The target is the sulfur carrier protein ThiS from Legionella sp. km772.

Target sequence: MEGEFSVVITINGETKPLENKYLSDALVAWGYSMNLPMAIAVNYAVVPHSAYATWELKPNDIIEILMPMQGG

Starting nanobody (VHH), numbered sequentially along the chain: EVQLVESGGGLVQAGGFLRLSCELRGSTDGDSIDAWFRQAPGKEREFVAGMSEYGKYAEFVKGRFTISRDNAKSTVYLQMSSLKPEDTAIYFCARLVFDDDDDDGGYTEYWGRGTQVTVSS

Predicted complex (target, then binder):
Amino acid sequence: MEGEFSVVITINGETKPLENKYLSDALVAWGYSMNLPMAIAVNYAVVPHSAYATWELKPNDIIEILMPMQGG
Amino acid sequence: EVQLVESGGGLVQAGGFLRLSCELRGSTDGDSIDAWFRQAPGKEREFVAGMSEYGKYAEFVKGRFTISRDNAKSTVYLQMSSLKPEDTAIYFCARLVFDDDDDDGGYTEYWGRGTQVTVSS
């Protein structure tokens, strides 16, 4: 029996299974260090770094991860 | 003193185009992200486009808007085409500046005052 009811999220335009409840856990699972210089928007609203550990991901959330340009 | 100054907004017919500019007056020290947000009446402010290693875009503007940066002029642009009445909003530019050693990875937010874009049908 294949999984017929997948819960998904979108990360930087790519659909992935929703496998973690909290944003911080998902970031680690996707290969991001919590200390990287990055800004994250969930459903087009910026999530402050202080909220990553308690931010609950929901089905169909759209997540954009932006990292600063080199230099500067 | 750091200041972000948006310009280029205005009234345009549906299907038209505008180019928004965001000039940084002053300087910031550290790695940074430049981004555009918008806020329509009665709605929350929402991400439109960001300048990472390349442009990143909200799905509702993909294929229609392009973000770019001219470092020599300290200016970030948002080229908007195929404009729709739904794009009507105040557009804000923002710069997020990272401090790699202070307060565990936080960043300082700089925001412009906004520029109005109105798209008529």

Nothing here is measured in a lab: both the structures and the verdict on each change are computed predictions.

## Mutant 1: Phe98Val

Is the nanobody's Phe98Val mutant worth synthesizing for tighter binding?

Result: No, it is predicted to bind worse than the starting design. Phe98, in the binder's CDR3 loop, rests against target Pro37, Met38 and Pro68. With valine there, no reliable binding pose emerges, perhaps because the short side chain cannot span that nonpolar patch.

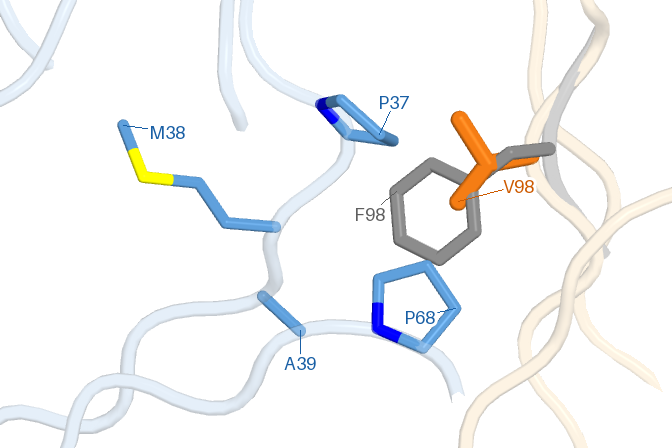
Phe98Val laid onto the earlier pose, with the old side chain gray, the new one orange, and target Pro37, Met38, Ala39 and Pro68 blue. Each close-up shows one of several predicted models, with close polar atoms joined by dashes; some don't hold up in repeat predictions, and the text doesn't count them.

## Mutant 2: Ser32Val

Would Ser32Val be preferred over the starting design for engaging the target?

Result: Yes, it is predicted to bind better, and it becomes the current lead. This CDR1 position keeps its backbone-to-backbone hydrogen bond with target Met69, and valine adds a contact with target Gly71. Binder Asp31 also picks up a contact with target Met69, while binder Met51 loses one. Valine favors an extended backbone, which may suit pairing with the target's tail.

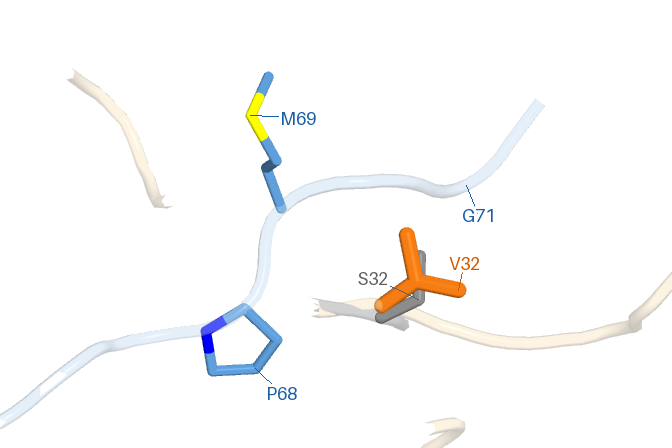
Ser32Val beside target Pro68, Met69 and Gly71.

## Mutant 3: Ala58Val, Phe98Ser

How does Ala58Val with Phe98Ser compare with the current lead in affinity?

Result: Its predicted affinity falls far short. In the lead, CDR2's Ala58 lies against target Tyr44 and Phe98 covers the target's proline patch. The mutant cannot be placed with confidence. Small, polar serine seems a poor substitute for an aromatic ring, though Val58 may share the blame.

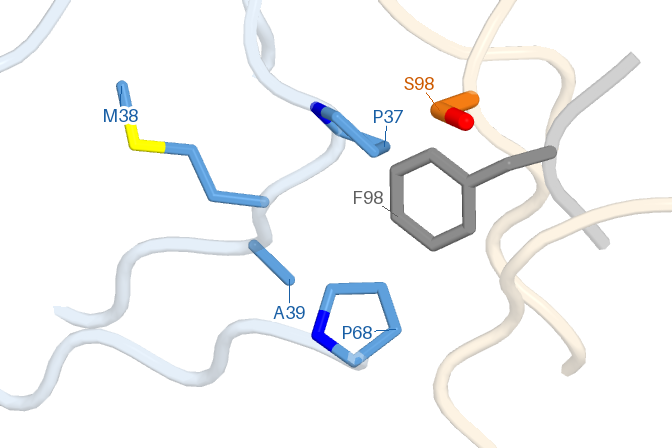
Phe98Ser near target Pro37, Met38 and Pro68.

## Mutant 4: Asp104Gly, Tyr107Leu

If we swap in Asp104Gly and Tyr107Leu, does the binder hold on any differently?

Result: Yes, it is predicted to lose much of its hold. In the lead's CDR3, the Asp104 backbone hydrogen-bonds to target His49, and Tyr107 skims target Met38, Ala39 and Val46 through Pro48. The mutant has no dependable pose. Glycine may loosen the loop, or leucine may fit poorly where the ring sat.

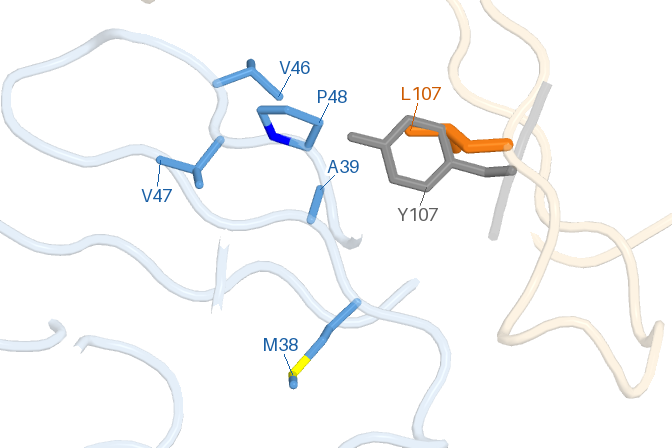
Tyr107Leu with target Met38, Ala39, Val46, Val47 and Pro48.

## Mutant 5: Glu53Tyr, Leu96Trp, Phe98Leu

What binding outcome should we expect from Glu53Tyr, Leu96Trp and Phe98Leu together?

Result: Binding is expected to be greatly impaired relative to the current lead. Beforehand, Glu53 in CDR2 only grazes target Met69, and Leu96 in CDR3 grazes target Ala39. Both become bulkier as position 98 loses its ring, and without a trustworthy pose the three effects cannot be separated.

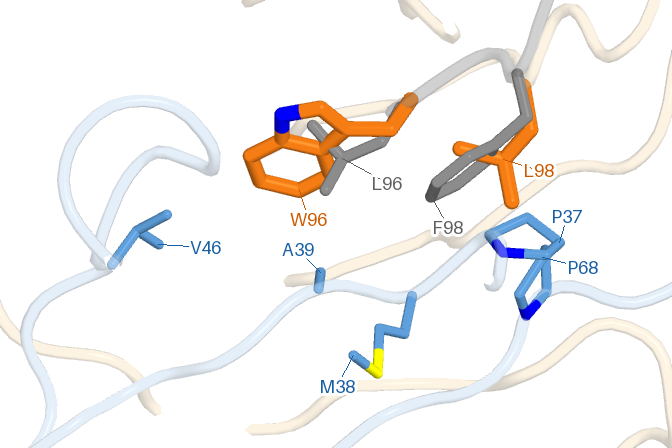
Phe98Leu and Leu96Trp laid onto the earlier pose, near target Pro37, Ala39, Val46 and Pro68.

## Mutant 6: Gly105Asn

Is Gly105Asn worth making if the goal is tighter binding?

Result: Probably not; predicted binding looks unchanged. Gly105 in CDR3 sits at the fringe of target Asn35, Leu36, Met38 and His49. Asparagine hydrogen-bonds to the target's Met34 backbone and leans on its Asn35 and His49. However, backbone hydrogen bonds from binder Glu59 to target Tyr44 and from binder Asp104 to target His49 disappear, so gains and losses may cancel.

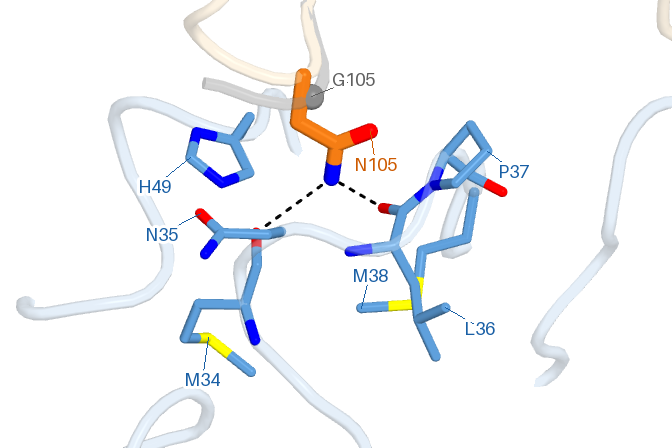
Gly105Asn among target Met34, Asn35, Leu36 and His49.

## Mutant 7: Gly105Ser

Would Gly105Ser be preferred over the current lead?

Result: No; neither is predicted to bind better. Like glycine, serine makes only glancing contact, here with target Met34, Asn35 and His49. Binder Asp104 again loses its hydrogen bond, at no evident cost.

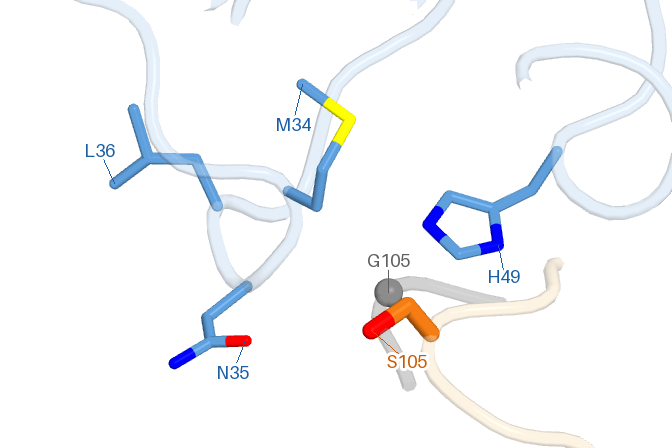
Gly105Ser near target Met34, Asn35 and His49.

## Mutant 8: Gly105Val

How does Gly105Val compare with the current lead in affinity?

Result: It matches the lead closely in predicted affinity. Valine settles against target Asn35 and His49, which glycine hardly reaches, and the binder's Asp104 hydrogen bond goes once more. Added nonpolar contact here seems to buy no more than polar contact does.

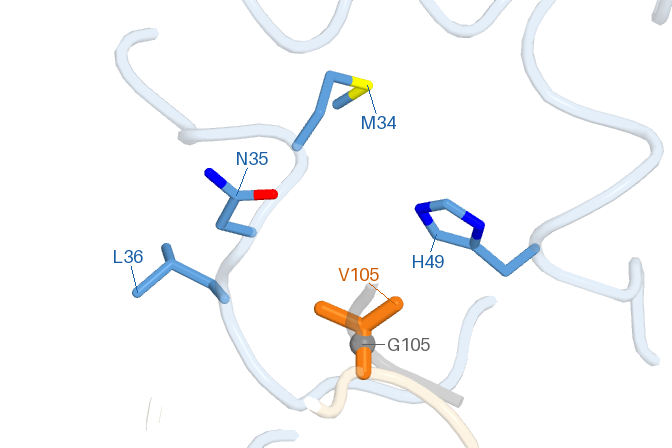
Gly105Val beside target Asn35, Leu36 and His49.

## Mutant 9: Tyr107Phe

Does swapping in Tyr107Phe alter the binder's hold on the target?

Result: Yes, its predicted hold weakens. Tyrosine brushes target Met38, Ala39 and Val46 through Pro48, whereas phenylalanine brushes only Met38. The binder's framework Phe47 also loses contact with target Leu66. Since only a hydroxyl is removed, that group may help seat the ring, though no hydrogen bond from it to the target is seen.

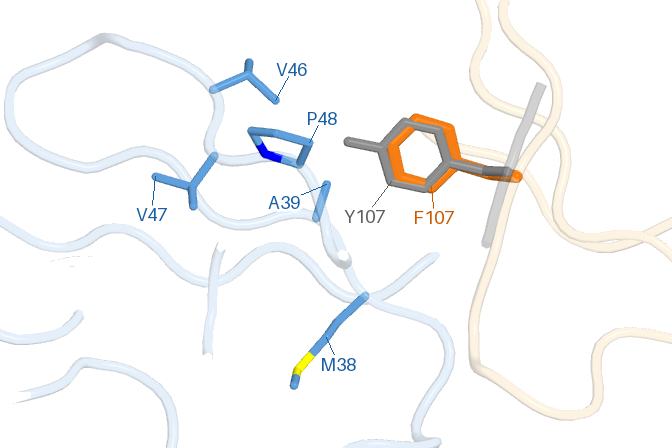
Tyr107Phe with target Met38, Ala39, Val46, Val47 and Pro48.

## Mutant 10: Leu96Ile, Gly105Ala

What is the expected effect of Leu96Ile plus Gly105Ala?

Result: Predicted binding is severely impaired relative to the current lead. Both original residues touch the target only lightly, so their contacts do not explain why the mutant lacks a convincing pose. Position 105 tolerates other side chains, which casts suspicion on isoleucine's branching close to the backbone, but that change is not tested alone.

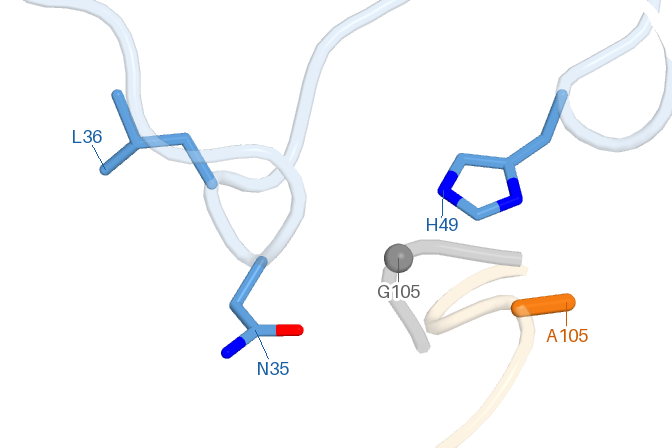
Gly105Ala near target Asn35, Leu36 and His49.

## Mutant 11: Ile33Thr, Gly50Trp, Ala58Met

Is a mutant with Ile33Thr, Gly50Trp and Ala58Met worth synthesizing?

Result: No, it is predicted to bind far worse. In the lead, CDR1's Ile33 nestles among target Ala39, Leu66, Met67 and Pro68, while CDR2's Gly50 just reaches target Leu66 and Ala58 meets target Tyr44. The mutant's placement is uncertain. Threonine brings polarity to a greasy site and the two larger residues may crowd the interface, so any of them could be responsible.

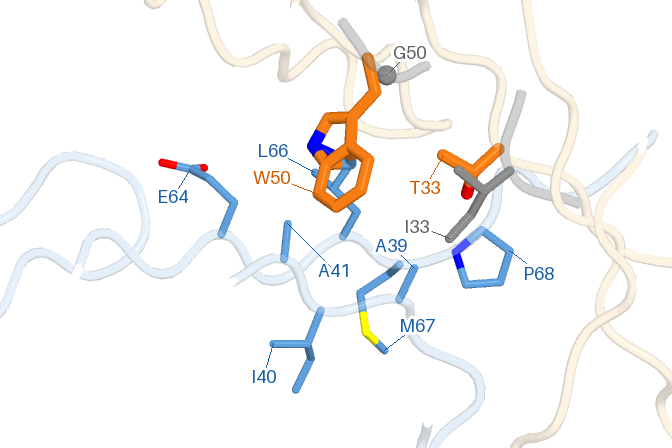
Ile33Thr and Gly50Trp near target Ala39, Leu66, Met67 and Pro68.

## Mutant 12: Ser52Met, Glu53Tyr, Asp104Thr

Would Ser52Met, Glu53Tyr and Asp104Thr together be preferred for engaging the target?

Result: No, the current lead is predicted to bind far better. There, CDR2's Ser52 hydrogen-bonds to the target's Met67 backbone, Glu53 grazes target Met69, and the Asp104 backbone bonds to target His49. No clear pose survives the changes. Methionine lacks serine's hydroxyl and needs more room, which is one possible cause.

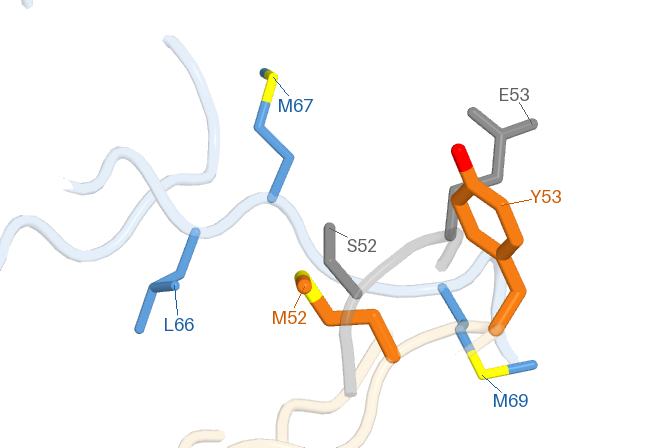
Ser52Met and Glu53Tyr beside target Leu66, Met67 and Met69.

## Mutant 13: Asp31His, Ile33Met

How does Asp31His with Ile33Met measure up to the current lead?

Result: It falls far short in predicted affinity. In the lead's CDR1, Asp31 lies against target Pro68 and Met69, and Ile33 fills the neighboring nonpolar site. The mutant yields no reliable pose. Flexible methionine may fit less snugly than isoleucine, but the altered size and charge at position 31 could matter too.

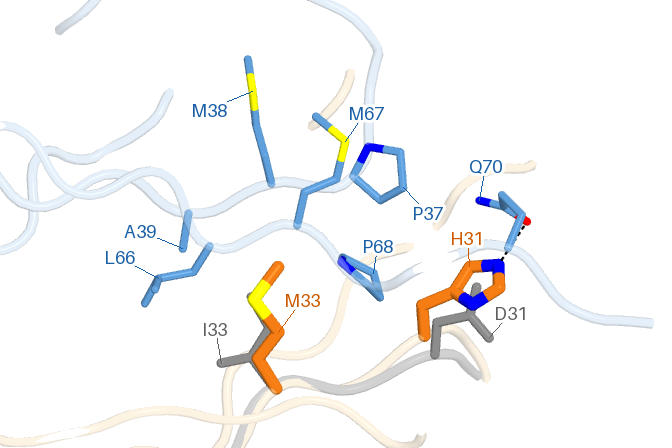
Ile33Met and Asp31His with target Ala39, Leu66, Met67, Pro68 and Gln70.

## Mutant 14: Gly105Glu

With Gly105Glu swapped in, does the binder hold on any differently?

Result: Not really; its predicted hold is about the same. Of glycine's faint contacts, glutamate keeps only target His49. Binder Tyr107 settles onto target Ala39, and binder Asp104 loses its hydrogen bond. Even a charge seems to matter little at this edge of the interface.

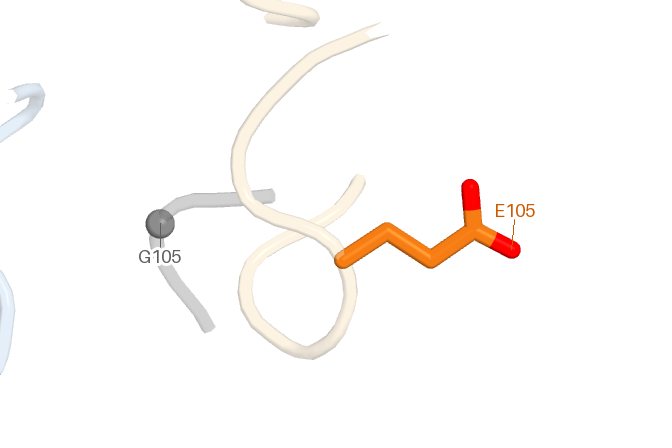
Gly105Glu, with the old binder laid onto the new pose and no target residue close enough to draw.

## Mutant 15: Ser52Phe

What binding outcome is expected for Ser52Phe?

Result: Predicted binding is greatly impaired relative to the current lead. The change removes the hydroxyl that bonds to the target's Met67 backbone, and the complex can no longer be modelled with confidence. This single change implicates position 52 directly. Together with the Ser52Met combination, it suggests there is little room beside the target's main chain.

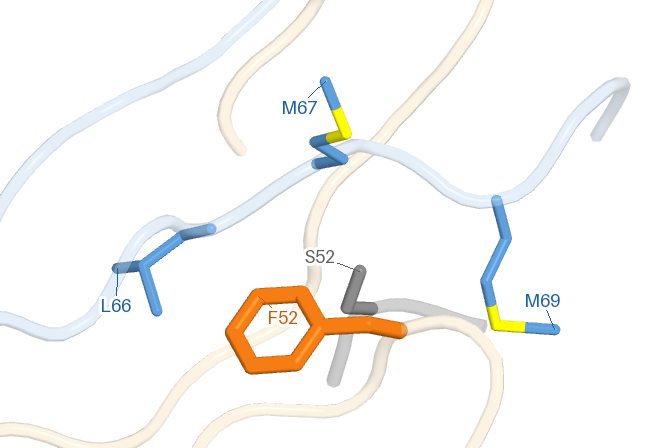
Ser52Phe next to target Leu66, Met67 and Met69.

## Mutant 16: Asp31Ser, Phe98Tyr

Is Asp31Ser with Phe98Tyr worth making for tighter binding?

Result: No, it is predicted to bind far worse. Both original residues contact target Pro68, and the mutant has no well-defined pose. Tyrosine keeps the ring but may push a hydroxyl into the nonpolar patch, although the loss of Asp31 cannot be ruled out as the cause.

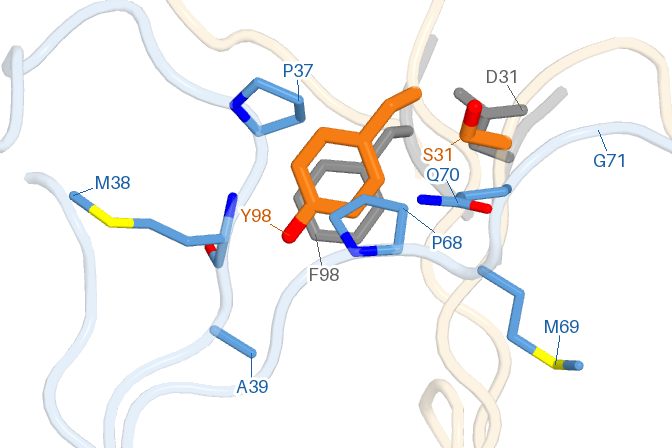
Phe98Tyr and Asp31Ser near target Pro37, Met38, Pro68 and Met69.

## Mutant 17: Gly30Pro, Phe98Met

Would Gly30Pro with Phe98Met be preferred over the current lead?

Result: No, the lead is predicted to bind far better. Its Gly30 makes only passing contact with target Gly71, while Phe98 covers target Pro37, Met38 and Pro68. The mutant cannot be reliably positioned. Proline may restrict CDR1, and methionine, though nonpolar, has no flat face to lay against the target's prolines.

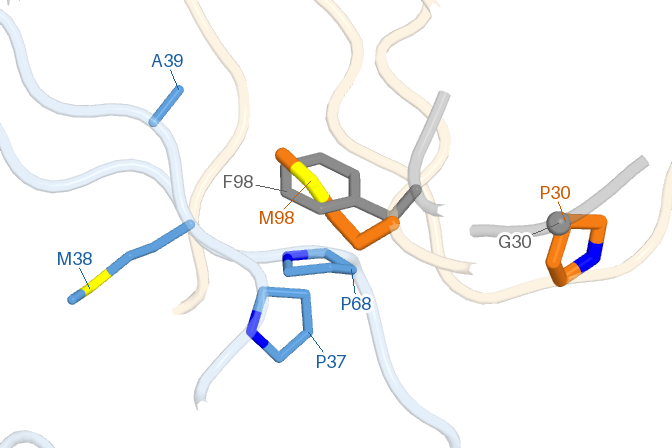
Phe98Met and Gly30Pro with target Pro37, Met38, Ala39 and Pro68.

## Mutant 18: Lys56Ile, Leu96Phe

How does Lys56Ile with Leu96Phe compare with the current lead in affinity?

Result: It is predicted to outperform the lead, and both changes are carried forward alongside Val32. In CDR2, Lys56 hydrogen-bonds to target Asn12 and the target's Ile65 backbone; isoleucine trades those bonds for packing against target Glu64 and Leu66. Where Leu96 only grazes target Ala39, phenylalanine presses on target Val46. Better nonpolar packing plausibly explains the gain, but neither change can take sole credit.

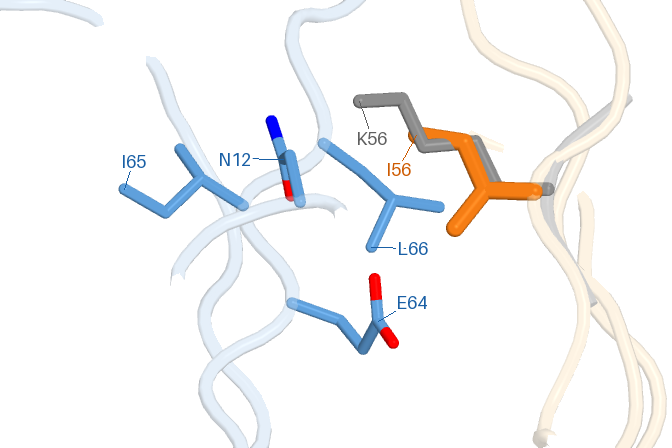
Lys56Ile among target Asn12, Glu64, Ile65 and Leu66.

## Mutant 19: Glu53Leu, Gly55Ile, Asp103Glu

If we swap in Glu53Leu, Gly55Ile and Asp103Glu, does the binder's hold change?

Result: Yes, it is predicted to hold on better, and this mutant becomes the current lead. Glu53 only brushes target Met67 and Met69, whereas leucine lies along target Met67, Pro68 and Met69 and forms a backbone-to-backbone hydrogen bond with Met67. Position 55 has no steady target contact before or after, and position 103 stays at the fringe of target Asn35.

Elsewhere, binder Tyr54 gains packing with target Ile65 and a hydrogen bond to its backbone, and binder Met51 regains target Met69. Binder Ile33 loses target Ala39, and binder Ser52 loses its bond to target Met67. The contacts point toward Leu53, but the other two changes could help by shaping their loops.

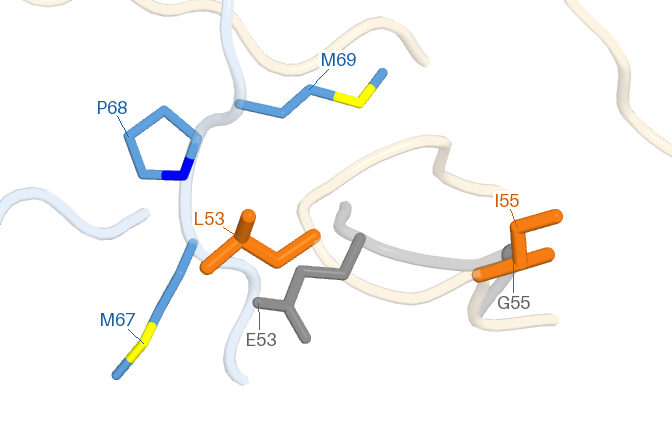
Glu53Leu and Gly55Ile with target Met67, Pro68 and Met69.

## What this target wants

The best design overall carries Ser32Val, Glu53Leu, Gly55Ile, Lys56Ile, Leu96Phe and Asp103Glu. It is predicted to bind far better than the start, with moderate confidence in the modelled interface.

Final sequence: EVQLVESGGGLVQAGGFLRLSCELRGSTDGDVIDAWFRQAPGKEREFVAGMSLYIIYAEFVKGRFTISRDNAKSTVYLQMSSLKPEDTAIYFCARFVFDDDDEDGGYTEYWGRGTQVTVSS

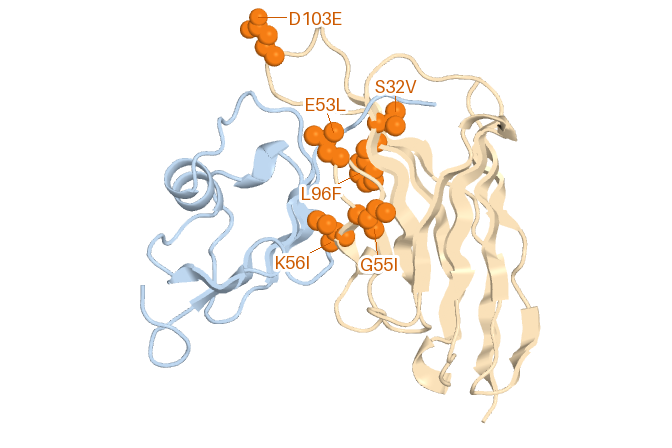
The whole final complex, with the target pale blue, the binder pale orange and side chains that differ from the start as orange spheres.

The predictions favor a binder that hydrogen-bonds to the backbone of the target's tail while covering its nonpolar side chains from Leu66 to Met69. Binder Val32 and Leu53 supply the backbone pairing, with Ile33, Tyr54 and Ile56 packing alongside. Binder Phe98 covers target Pro37, Met38 and Pro68, while framework Phe37, Phe47 and Phe60 cover target Tyr44 and Val46. Every improvement brings in hydrophobic side chains, although only Val32 is tested alone; Leu53, Ile56 and Phe96 arrive in combinations.

The predictions also favor keeping phenylalanine at binder position 98, tyrosine at 107 and a small residue at 52, where size may matter more than the hydrogen bond that the final design gives up. Keeping Ile33 looks prudent, on evidence from combined changes only. Avoid bulk at 52 and the assumption that a similar side chain is a safe swap, and expect little from position 105, where polar, nonpolar and charged replacements each leave predicted binding about the same.